Recognition of a mixed polar and nonpolar strand surface on an Hsp20-type chaperone

A surface built largely from beta strands poses a particular problem for a binding protein. Side chains of opposite character sit close together on it, so that small nonpolar patches of valine, leucine and alanine are bordered by glutamate, arginine and glutamine. A partner must cover the nonpolar patches with side chains that fit them, while answering the charges and hydrogen-bonding groups around them. The target here was an Hsp20-type molecular chaperone from the archaeon Salinarchaeum sp. Harcht-Bsk1, and the binder was a minibinder of 92 residues. All structures and outcomes described below were computed; none was measured, and changes in binding are predictions throughout.

Target sequence: MGQPSGIDEPTAAGQPSVVVPPIDVYETADEVLIHVDTPGFEEDEIELRADEQTLLVTAVREQEPEEGRSPLLLERPTHLERVVQIPPGADVEGAKATHDDGVCTVTIPKTESRRRRTIAFQ

Starting binder sequence: MRLEPYLLEQEGQFYMMARLLREKGRIVAHRLLRIDADGEFSEERFDEAFERSLVISFAGLSEEEVRRLFERYREELREMYRRFVAEARARR

Co-folded model of the target and the binder:
Amino acid sequence: MGQPSGIDEPTAAGQPSVVVPPIDVYETADEVLIHVDTPGFEEDEIELRADEQTLLVTAVREQEPEEGRSPLLLERPTHLERVVQIPPGADVEGAKATHDDGVCTVTIPKTESRRRRTIAFQ
Amino acid sequence: MRLEPYLLEQEGQFYMMARLLREKGRIVAHRLLRIDADGEFSEERFDEAFERSLVISFAGLSEEEVRRLFERYREELREMYRRFVAEARARR
Repeated sequence: MGQPSGIDEPTAAGQPSVVVPPIDVYETADEVLIHVDTPGFEEDEIELRADEQTLLVTAVREQEPEEGRSPLLLERPTHLERVVQIPPGADVEGAKATHDDGVCTVTIPKTESRRRRTIAFQ
Repeated sequence: MRLEPYLLEQEGQFYMMARLLREKGRIVAHRLLRIDADGEFSEERFDEAFERSLVISFAGLSEEEVRRLFERYREELREMYRRFVAEARARR
């Protein structure tokens, strides 16, 4: 890595600035599911943005000092950043997200060409 | 405020991540621009990538406010994008 990711300065204990979280991507008949490991991050600390091709996941939290504690080693990330390619046929406007047990799940429905629909006369 | 752009590779695709920072390195925003797979640069390709870019806003700013802030840096971002397109091409 020639350039630092650079969002947060390393802590005195040498914590990495930005970590790329692991993901899983699944496709079902009706949707694309994306799981992103976000352990230790609350829902309001996670931001999700998508277009037709790309999901950007960012999670940022503060490592708050606690009185009476001197940090000797801080390895848990405070900044996650992941770009995920979205399979073709996904309808990003219909995407939804949940956060449970440290996993952020993004569900993206497939476009109408992959679904049954009723064609109406005007 | 200052820009901190960097070249990002994920799953064989290249992007420019541009971070906008205020004093003491506090993050204001991210802007993610896709770099085309063929490794070609033109001002038209930059303009399209910039307009279609994904933005994360922090520090209480709306997404729209942040997009307007990035407009102030459009020329600098174009120059960095051109360099990163060339760097991505060299890595392929």

In the starting model, four binder strands and the loop after the fourth faced the target. Binder Leu8, Gln10, Tyr15 and Leu32 packed against the target's Val83, and Leu32 also reached the target's Leu56. Binder Leu54 lay over a patch formed by the target's Arg49, Ala50, Asp51, Thr54 and Leu56, and Ile56 and Phe58 continued the contact along the same edge. Polar contacts surrounded this core: Tyr6 hydrogen-bonded to the target's Glu81, Glu11 formed a salt bridge with Arg82, and Arg34 hydrogen-bonded to Gln53 and Thr54. This design was the first reference.

The first variant carried Q10E, on the binder's first strand. Gln10 packed on the target's Val83, with Arg82 of the target close by. The variant ranked far lower than the reference, which was kept. The model could not place it with confidence, so its contacts cannot be read. A negative charge beside a nonpolar valine may have been unfavorable, but that is only an inference.

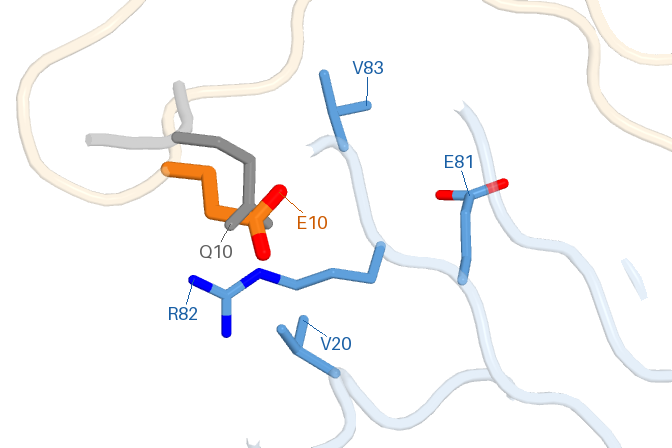
Q10E laid onto the earlier design's pose, with the old side chain in gray, the new one in orange and target residues including Glu81, Arg82 and Val83 in blue. In every panel, a dashed line is a polar contact in that particular model; the text goes by what most predictions agree on, which may be fewer bonds.

The next variant, Y15F, removed only a hydroxyl group from a residue on the second strand. Tyr15 packed its ring on the target's Val83. In silico the variant underperformed the reference by a wide margin, and the reference stayed in place. No reliable arrangement of the complex was obtained. The lost hydroxyl is the only chemical difference and so presumably mattered, although the reference model showed no hydrogen bond from it to the target.

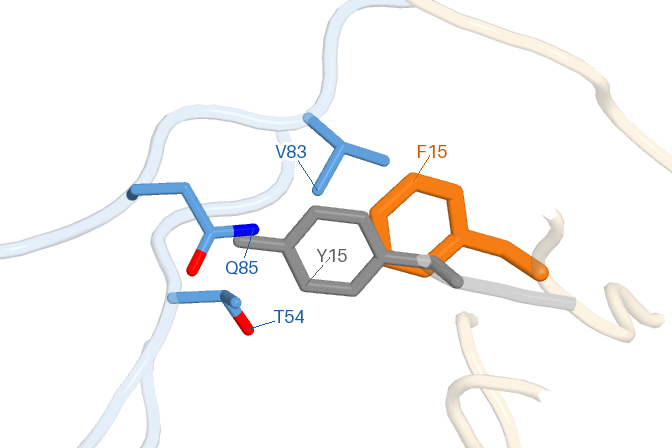
Y15F, with the target's Thr54, Val83 and Gln85.

L8W/L54D altered two strands at once. Leu8, on the first, packed on the target's Val83; Leu54, on the fourth, covered Arg49, Ala50, Asp51, Thr54 and Leu56. Predicted affinity was much lower, and the reference was unchanged. The model gave no dependable position for either new side chain. Aspartate placed a charge over a partly nonpolar patch that already holds the target's own Asp51, a plausible source of trouble, but the pair does not show how much the bulky tryptophan contributed.

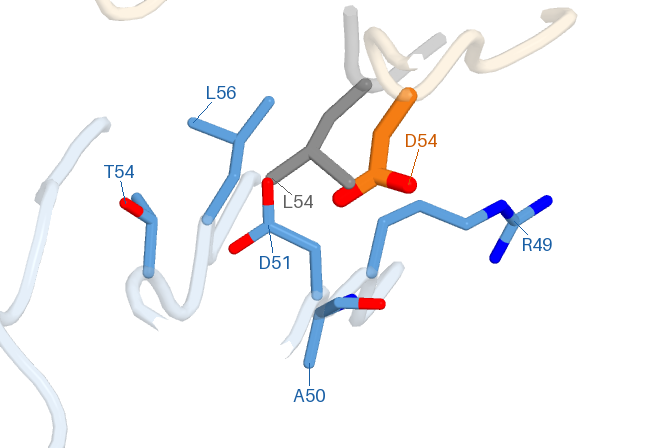
L54D laid onto the earlier design's pose, with the target's Arg49, Ala50, Asp51, Thr54 and Leu56.

Q10Y/L54H revisited two of these positions. In the reference, Gln10 packed on the target's Val83 and Leu54 on the five-residue patch around Leu56. The double mutation was predicted to be severely harmful, and it was not carried forward. Again the binding arrangement was too uncertain to interpret. Histidine is more polar than leucine and may have suited the patch poorly, but the two mutations cannot be separated here.

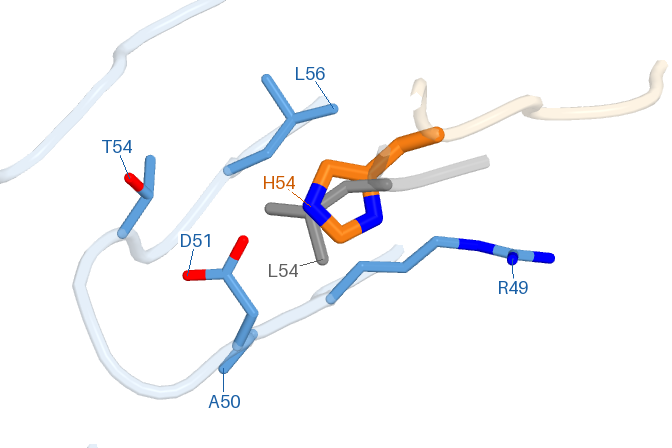
L54H, with the target's Arg49, Ala50, Asp51, Thr54 and Leu56.

I27Q tested a residue at the margin of the interface. Ile27, on the third strand, made only slight contact with the target's His79. Predicted affinity nevertheless decreased greatly, and the reference was retained. The variant had no trustworthy pose, and so small a contact does not account for so large a loss. One possibility is that the nonpolar side chain supported the binder's own structure, which a polar glutamine would do less well.

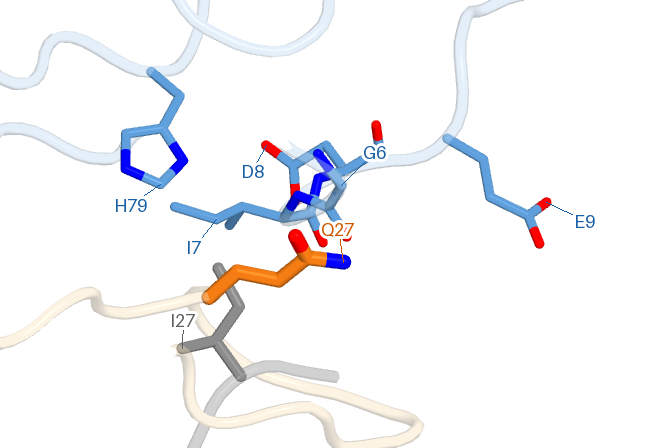
I27Q laid onto the earlier design's pose, with target residues including Gly6, Ile7 and His79.

I56V shortened a side chain on the fourth strand by one carbon. Ile56 packed on the target's Glu47, Arg49 and Leu56. The variant outperformed the reference in silico and became the new reference. Val56 kept all three contacts, while elsewhere binder Arg26 gained a salt bridge with the target's Glu62 and His30 came to pack on Glu81. The smaller side chain, still nonpolar and branched, may have allowed a slightly better overall fit.

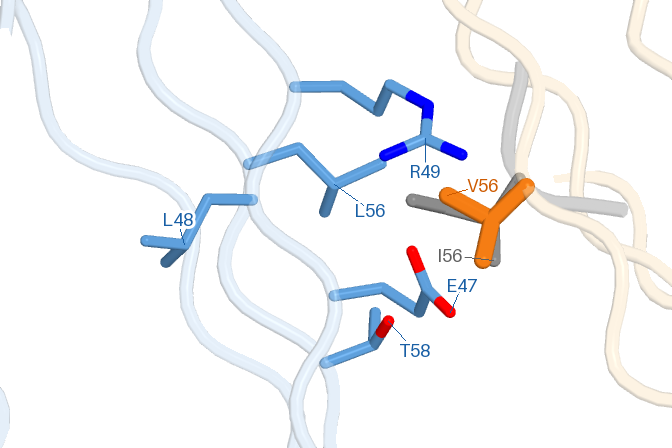
I56V, with target residues including Glu47, Arg49 and Leu56.

L54Q replaced the leucine over the target's Arg49, Ala50, Asp51, Thr54 and Leu56 with an uncharged polar residue of similar length. It ranked far lower, and I56V remained the only mutation carried in the reference. The binder shifted on the target, and Gln54 packed only on Leu56. Since glutamine has no charge, polarity alone appears to have been a poor match for this patch.

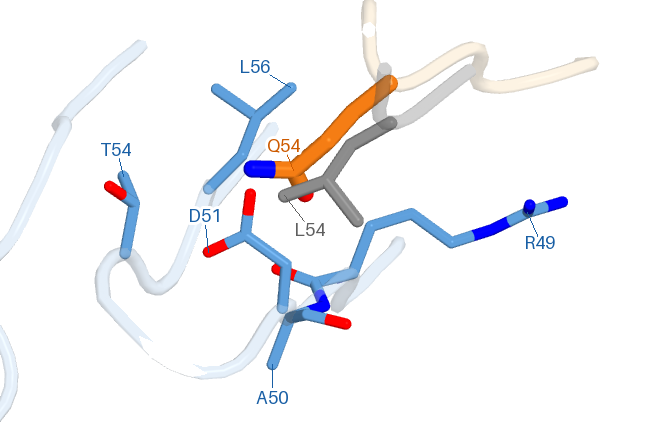
L54Q, with the target's Arg49, Ala50, Asp51, Thr54 and Leu56.

L54E put a negative charge at the same place, where Leu54 covered the same five target residues. This mutation too was predicted to be strongly harmful, and the reference stood. The model offered no confident placement. The target's Arg49 might seem to invite a glutamate, but any such attraction evidently did not make up for the lost nonpolar side chain in the prediction.

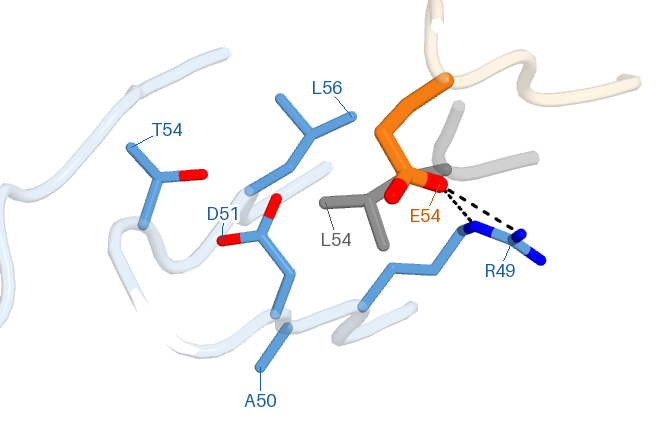
L54E, with the target's Arg49, Ala50, Asp51, Thr54 and Leu56.

R19K exchanged one positively charged residue for another on the second strand. Arg19 formed a salt bridge with the target's Glu81 and packed on Gly6, Val18 and His79. The mutation was predicted to be essentially harmless, with a ranking about level with the reference, and it was not adopted. Lys19 kept the salt bridge but lost the packing. The retained positive charge is the likely reason that so little changed.

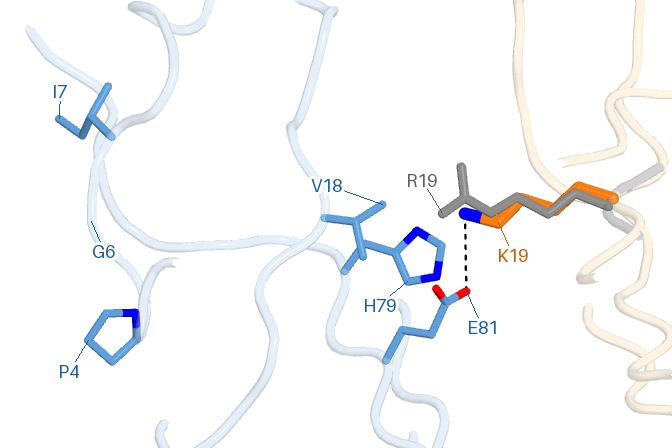
R19K, with target residues including Val18, His79 and Glu81.

L32S reduced a nonpolar residue on the third strand to a small polar one. Leu32 packed on the target's Leu56 and Val83. Predicted affinity fell sharply, and the reference was kept. Ser32 scarcely met Leu56 and no longer packed on Val83. Binder Tyr6, Gln10 and Met17 picked up packing on Glu81, Arg82 and Val83 respectively, though Met17 left Leu56. These gains apparently did not compensate for the nonpolar surface left uncovered.

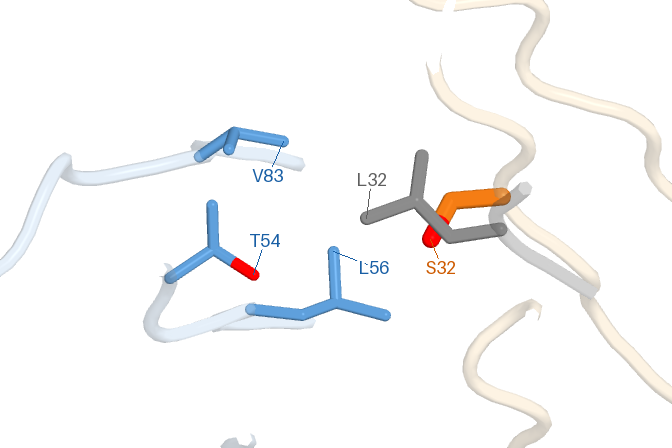
L32S, with the target's Thr54, Leu56 and Val83.

L32I was a far milder change at the same position, keeping the size and nonpolar character of the leucine that packed on Leu56 and Val83. It still underperformed the reference by a large margin in silico and was set aside. Ile32 touched the same two target residues, but Met17 lost its packing on Leu56, and Leu54 lost Asp51 and Thr54. Because size and polarity were preserved, the different branching of the side chain is the likeliest cause, perhaps acting through these neighbors.

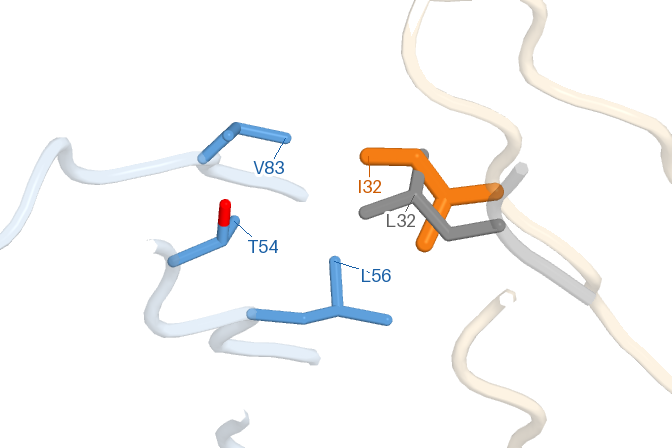
L32I, with the target's Thr54, Leu56 and Val83.

H30Y/F58P joined a mutation on the third strand to one in the loop after the fourth. His30 packed on the target's Thr58 and Glu81 and hydrogen-bonded to Glu81; Phe58 packed on Thr58 and Val60. The pair ranked higher than the reference and replaced it. Tyr30 kept all of the histidine's contacts, whereas Pro58 touched only Val60. The binder also shifted, and Met17 lost its packing on Leu56. The contacts do not explain the gain, and the pair alone does not show which mutation produced it.

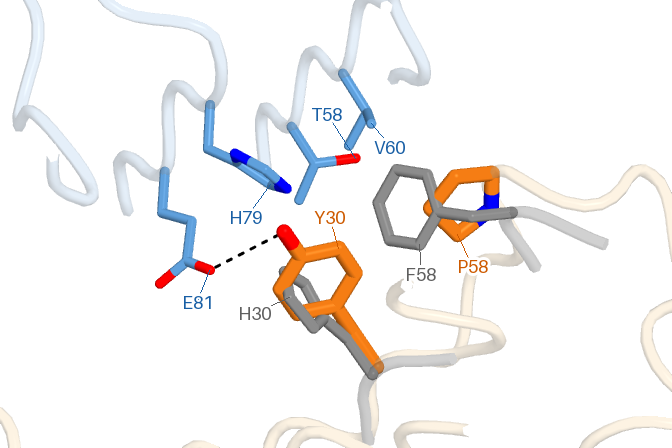
H30Y/F58P, with the target's Thr58, Val60, His79 and Glu81.

Q13F placed an aromatic ring on the second strand, where Gln13 packed on the target's Gln85. Predicted affinity was about the same, so the reference did not change. Phe13 still packed on Gln85, but the pose moved. Binder Tyr15 gained a hydrogen bond to Gln85, while Gln10 lost its backbone hydrogen bond to that residue and Arg34 lost its packing on Gln53 and its hydrogen bond to Thr54. These gains and losses may roughly have cancelled.

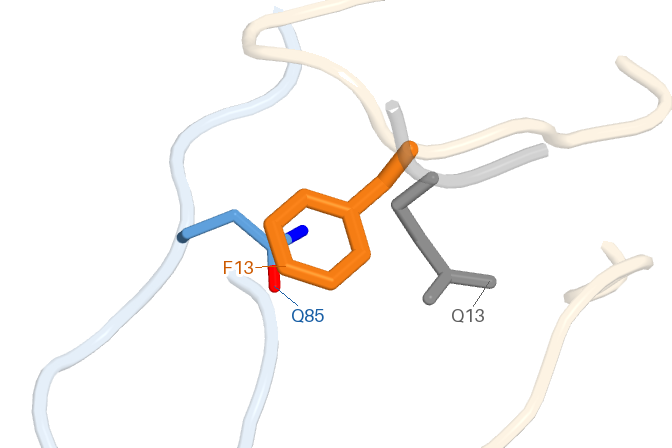
Q13F, with the target's Gln85.

Q10E/Y15T combined changes on the first two strands. In the current reference, Gln10 made a backbone hydrogen bond to the target's Gln85, and Tyr15 packed on Thr54 and Val83. The variant's predicted affinity was lower, a clear but not extreme loss, and the reference was kept. Glu10 formed a salt bridge with Arg82, Met17 regained Leu56 and Arg34 hydrogen-bonded to Gln85, yet Thr15 made only a marginal contact with Val83. Loss of the aromatic ring probably weighed against the new polar contacts, although the two mutations were not separated.

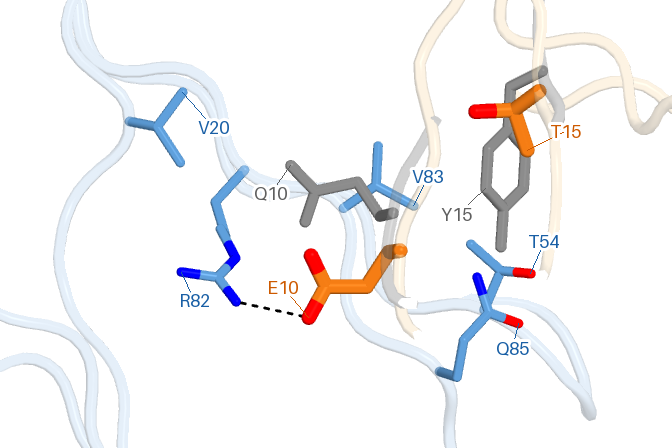
Q10E/Y15T, with target residues including Thr54, Arg82, Val83 and Gln85.

P58F restored phenylalanine in the loop, where Pro58 packed only on the target's Val60. The mutation was predicted to be helpful, and the variant became the reference. Phe58 packed on Glu47, Thr58, Ala59 and Val60, a broader contact consistent with its larger aromatic side chain. The comparison also clarified the earlier pair. The new reference differed from the design that preceded H30Y/F58P only by H30Y, and it ranked above it, so the predicted benefit belonged to tyrosine at position 30 and not to proline at 58.

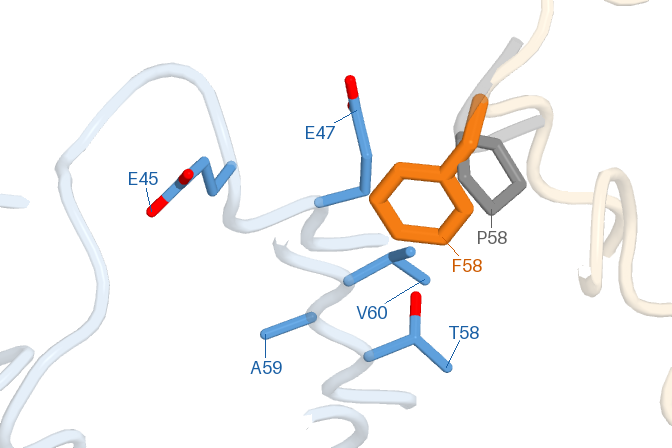
P58F, with target residues including Glu47, Thr58, Ala59 and Val60.

V55L enlarged a side chain on the fourth strand. Val55 met the target through its backbone, which hydrogen-bonded to Arg49. The variant ranked level with the reference, which was retained. Leu55 kept the backbone hydrogen bond. Because that bond does not depend on the side chain, a change between two nonpolar residues would be expected to matter little.

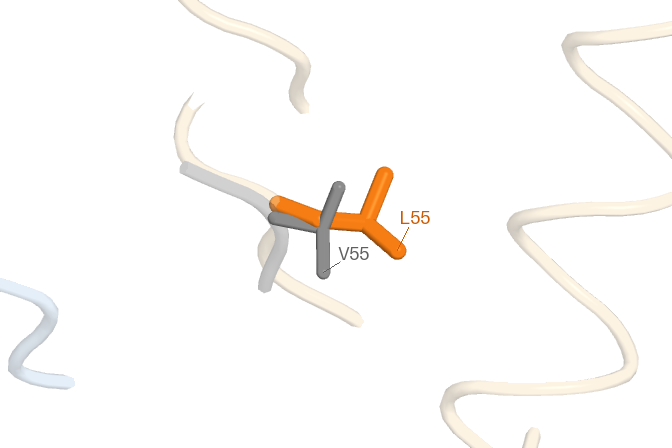
V55L, with no target residue close enough to the side chain to be drawn.

The best design overall was therefore the reference that emerged from P58F. It differs from the starting binder by two mutations, H30Y and I56V, and its predicted affinity was far higher than that of the start.

Final binder sequence: MRLEPYLLEQEGQFYMMARLLREKGRIVAYRLLRIDADGEFSEERFDEAFERSLVVSFAGLSEEEVRRLFERYREELREMYRRFVAEARARR

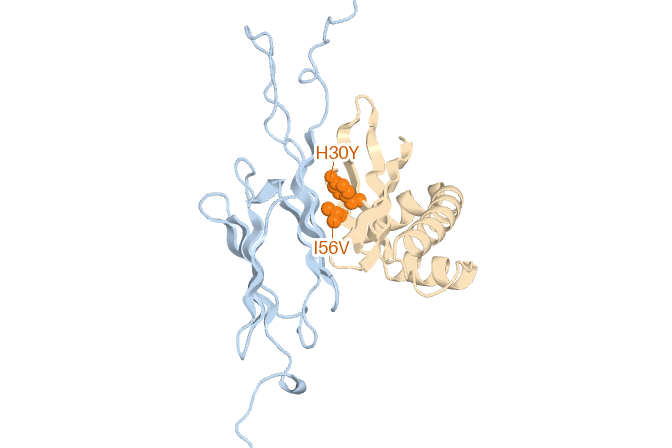
The whole final complex, with the target in pale blue, the binder in pale orange and the side chains that differ from the start as orange spheres.

For this target, the predictions favor a nonpolar core ringed by polar and charged contacts. Position 54 of the binder should be leucine, over the target's Arg49, Ala50, Thr54 and Leu56: glutamine and glutamate each failed there alone, and aspartate and histidine failed in pairs. Position 32 also calls for leucine, against Leu56 and Val83, since neither serine nor even isoleucine served. Valine was preferred to isoleucine at position 56, and a large aromatic ring to proline at position 58, where it covers Val60 and its neighbors. Ile27 is best left nonpolar, although its slight contact with the target does not explain why.

Around this core, tyrosine at position 30 was favored over histidine beside Thr58 and Glu81. Tyrosine at position 15 appears to need its hydroxyl, and probably its ring, though the evidence for the ring comes from a pair. A positive charge at position 19 suits the target's Glu81, and either arginine or lysine provides it. Position 10 is best kept as glutamine: glutamate alone was predicted to be harmful, and neither pair that changed this residue did well. Positions 13 and 55 tolerated the larger nonpolar residues tried. The main things to avoid are polar or charged side chains over the patch around Leu56, and the assumption that a new salt bridge will repay the loss of well-fitted nonpolar contact.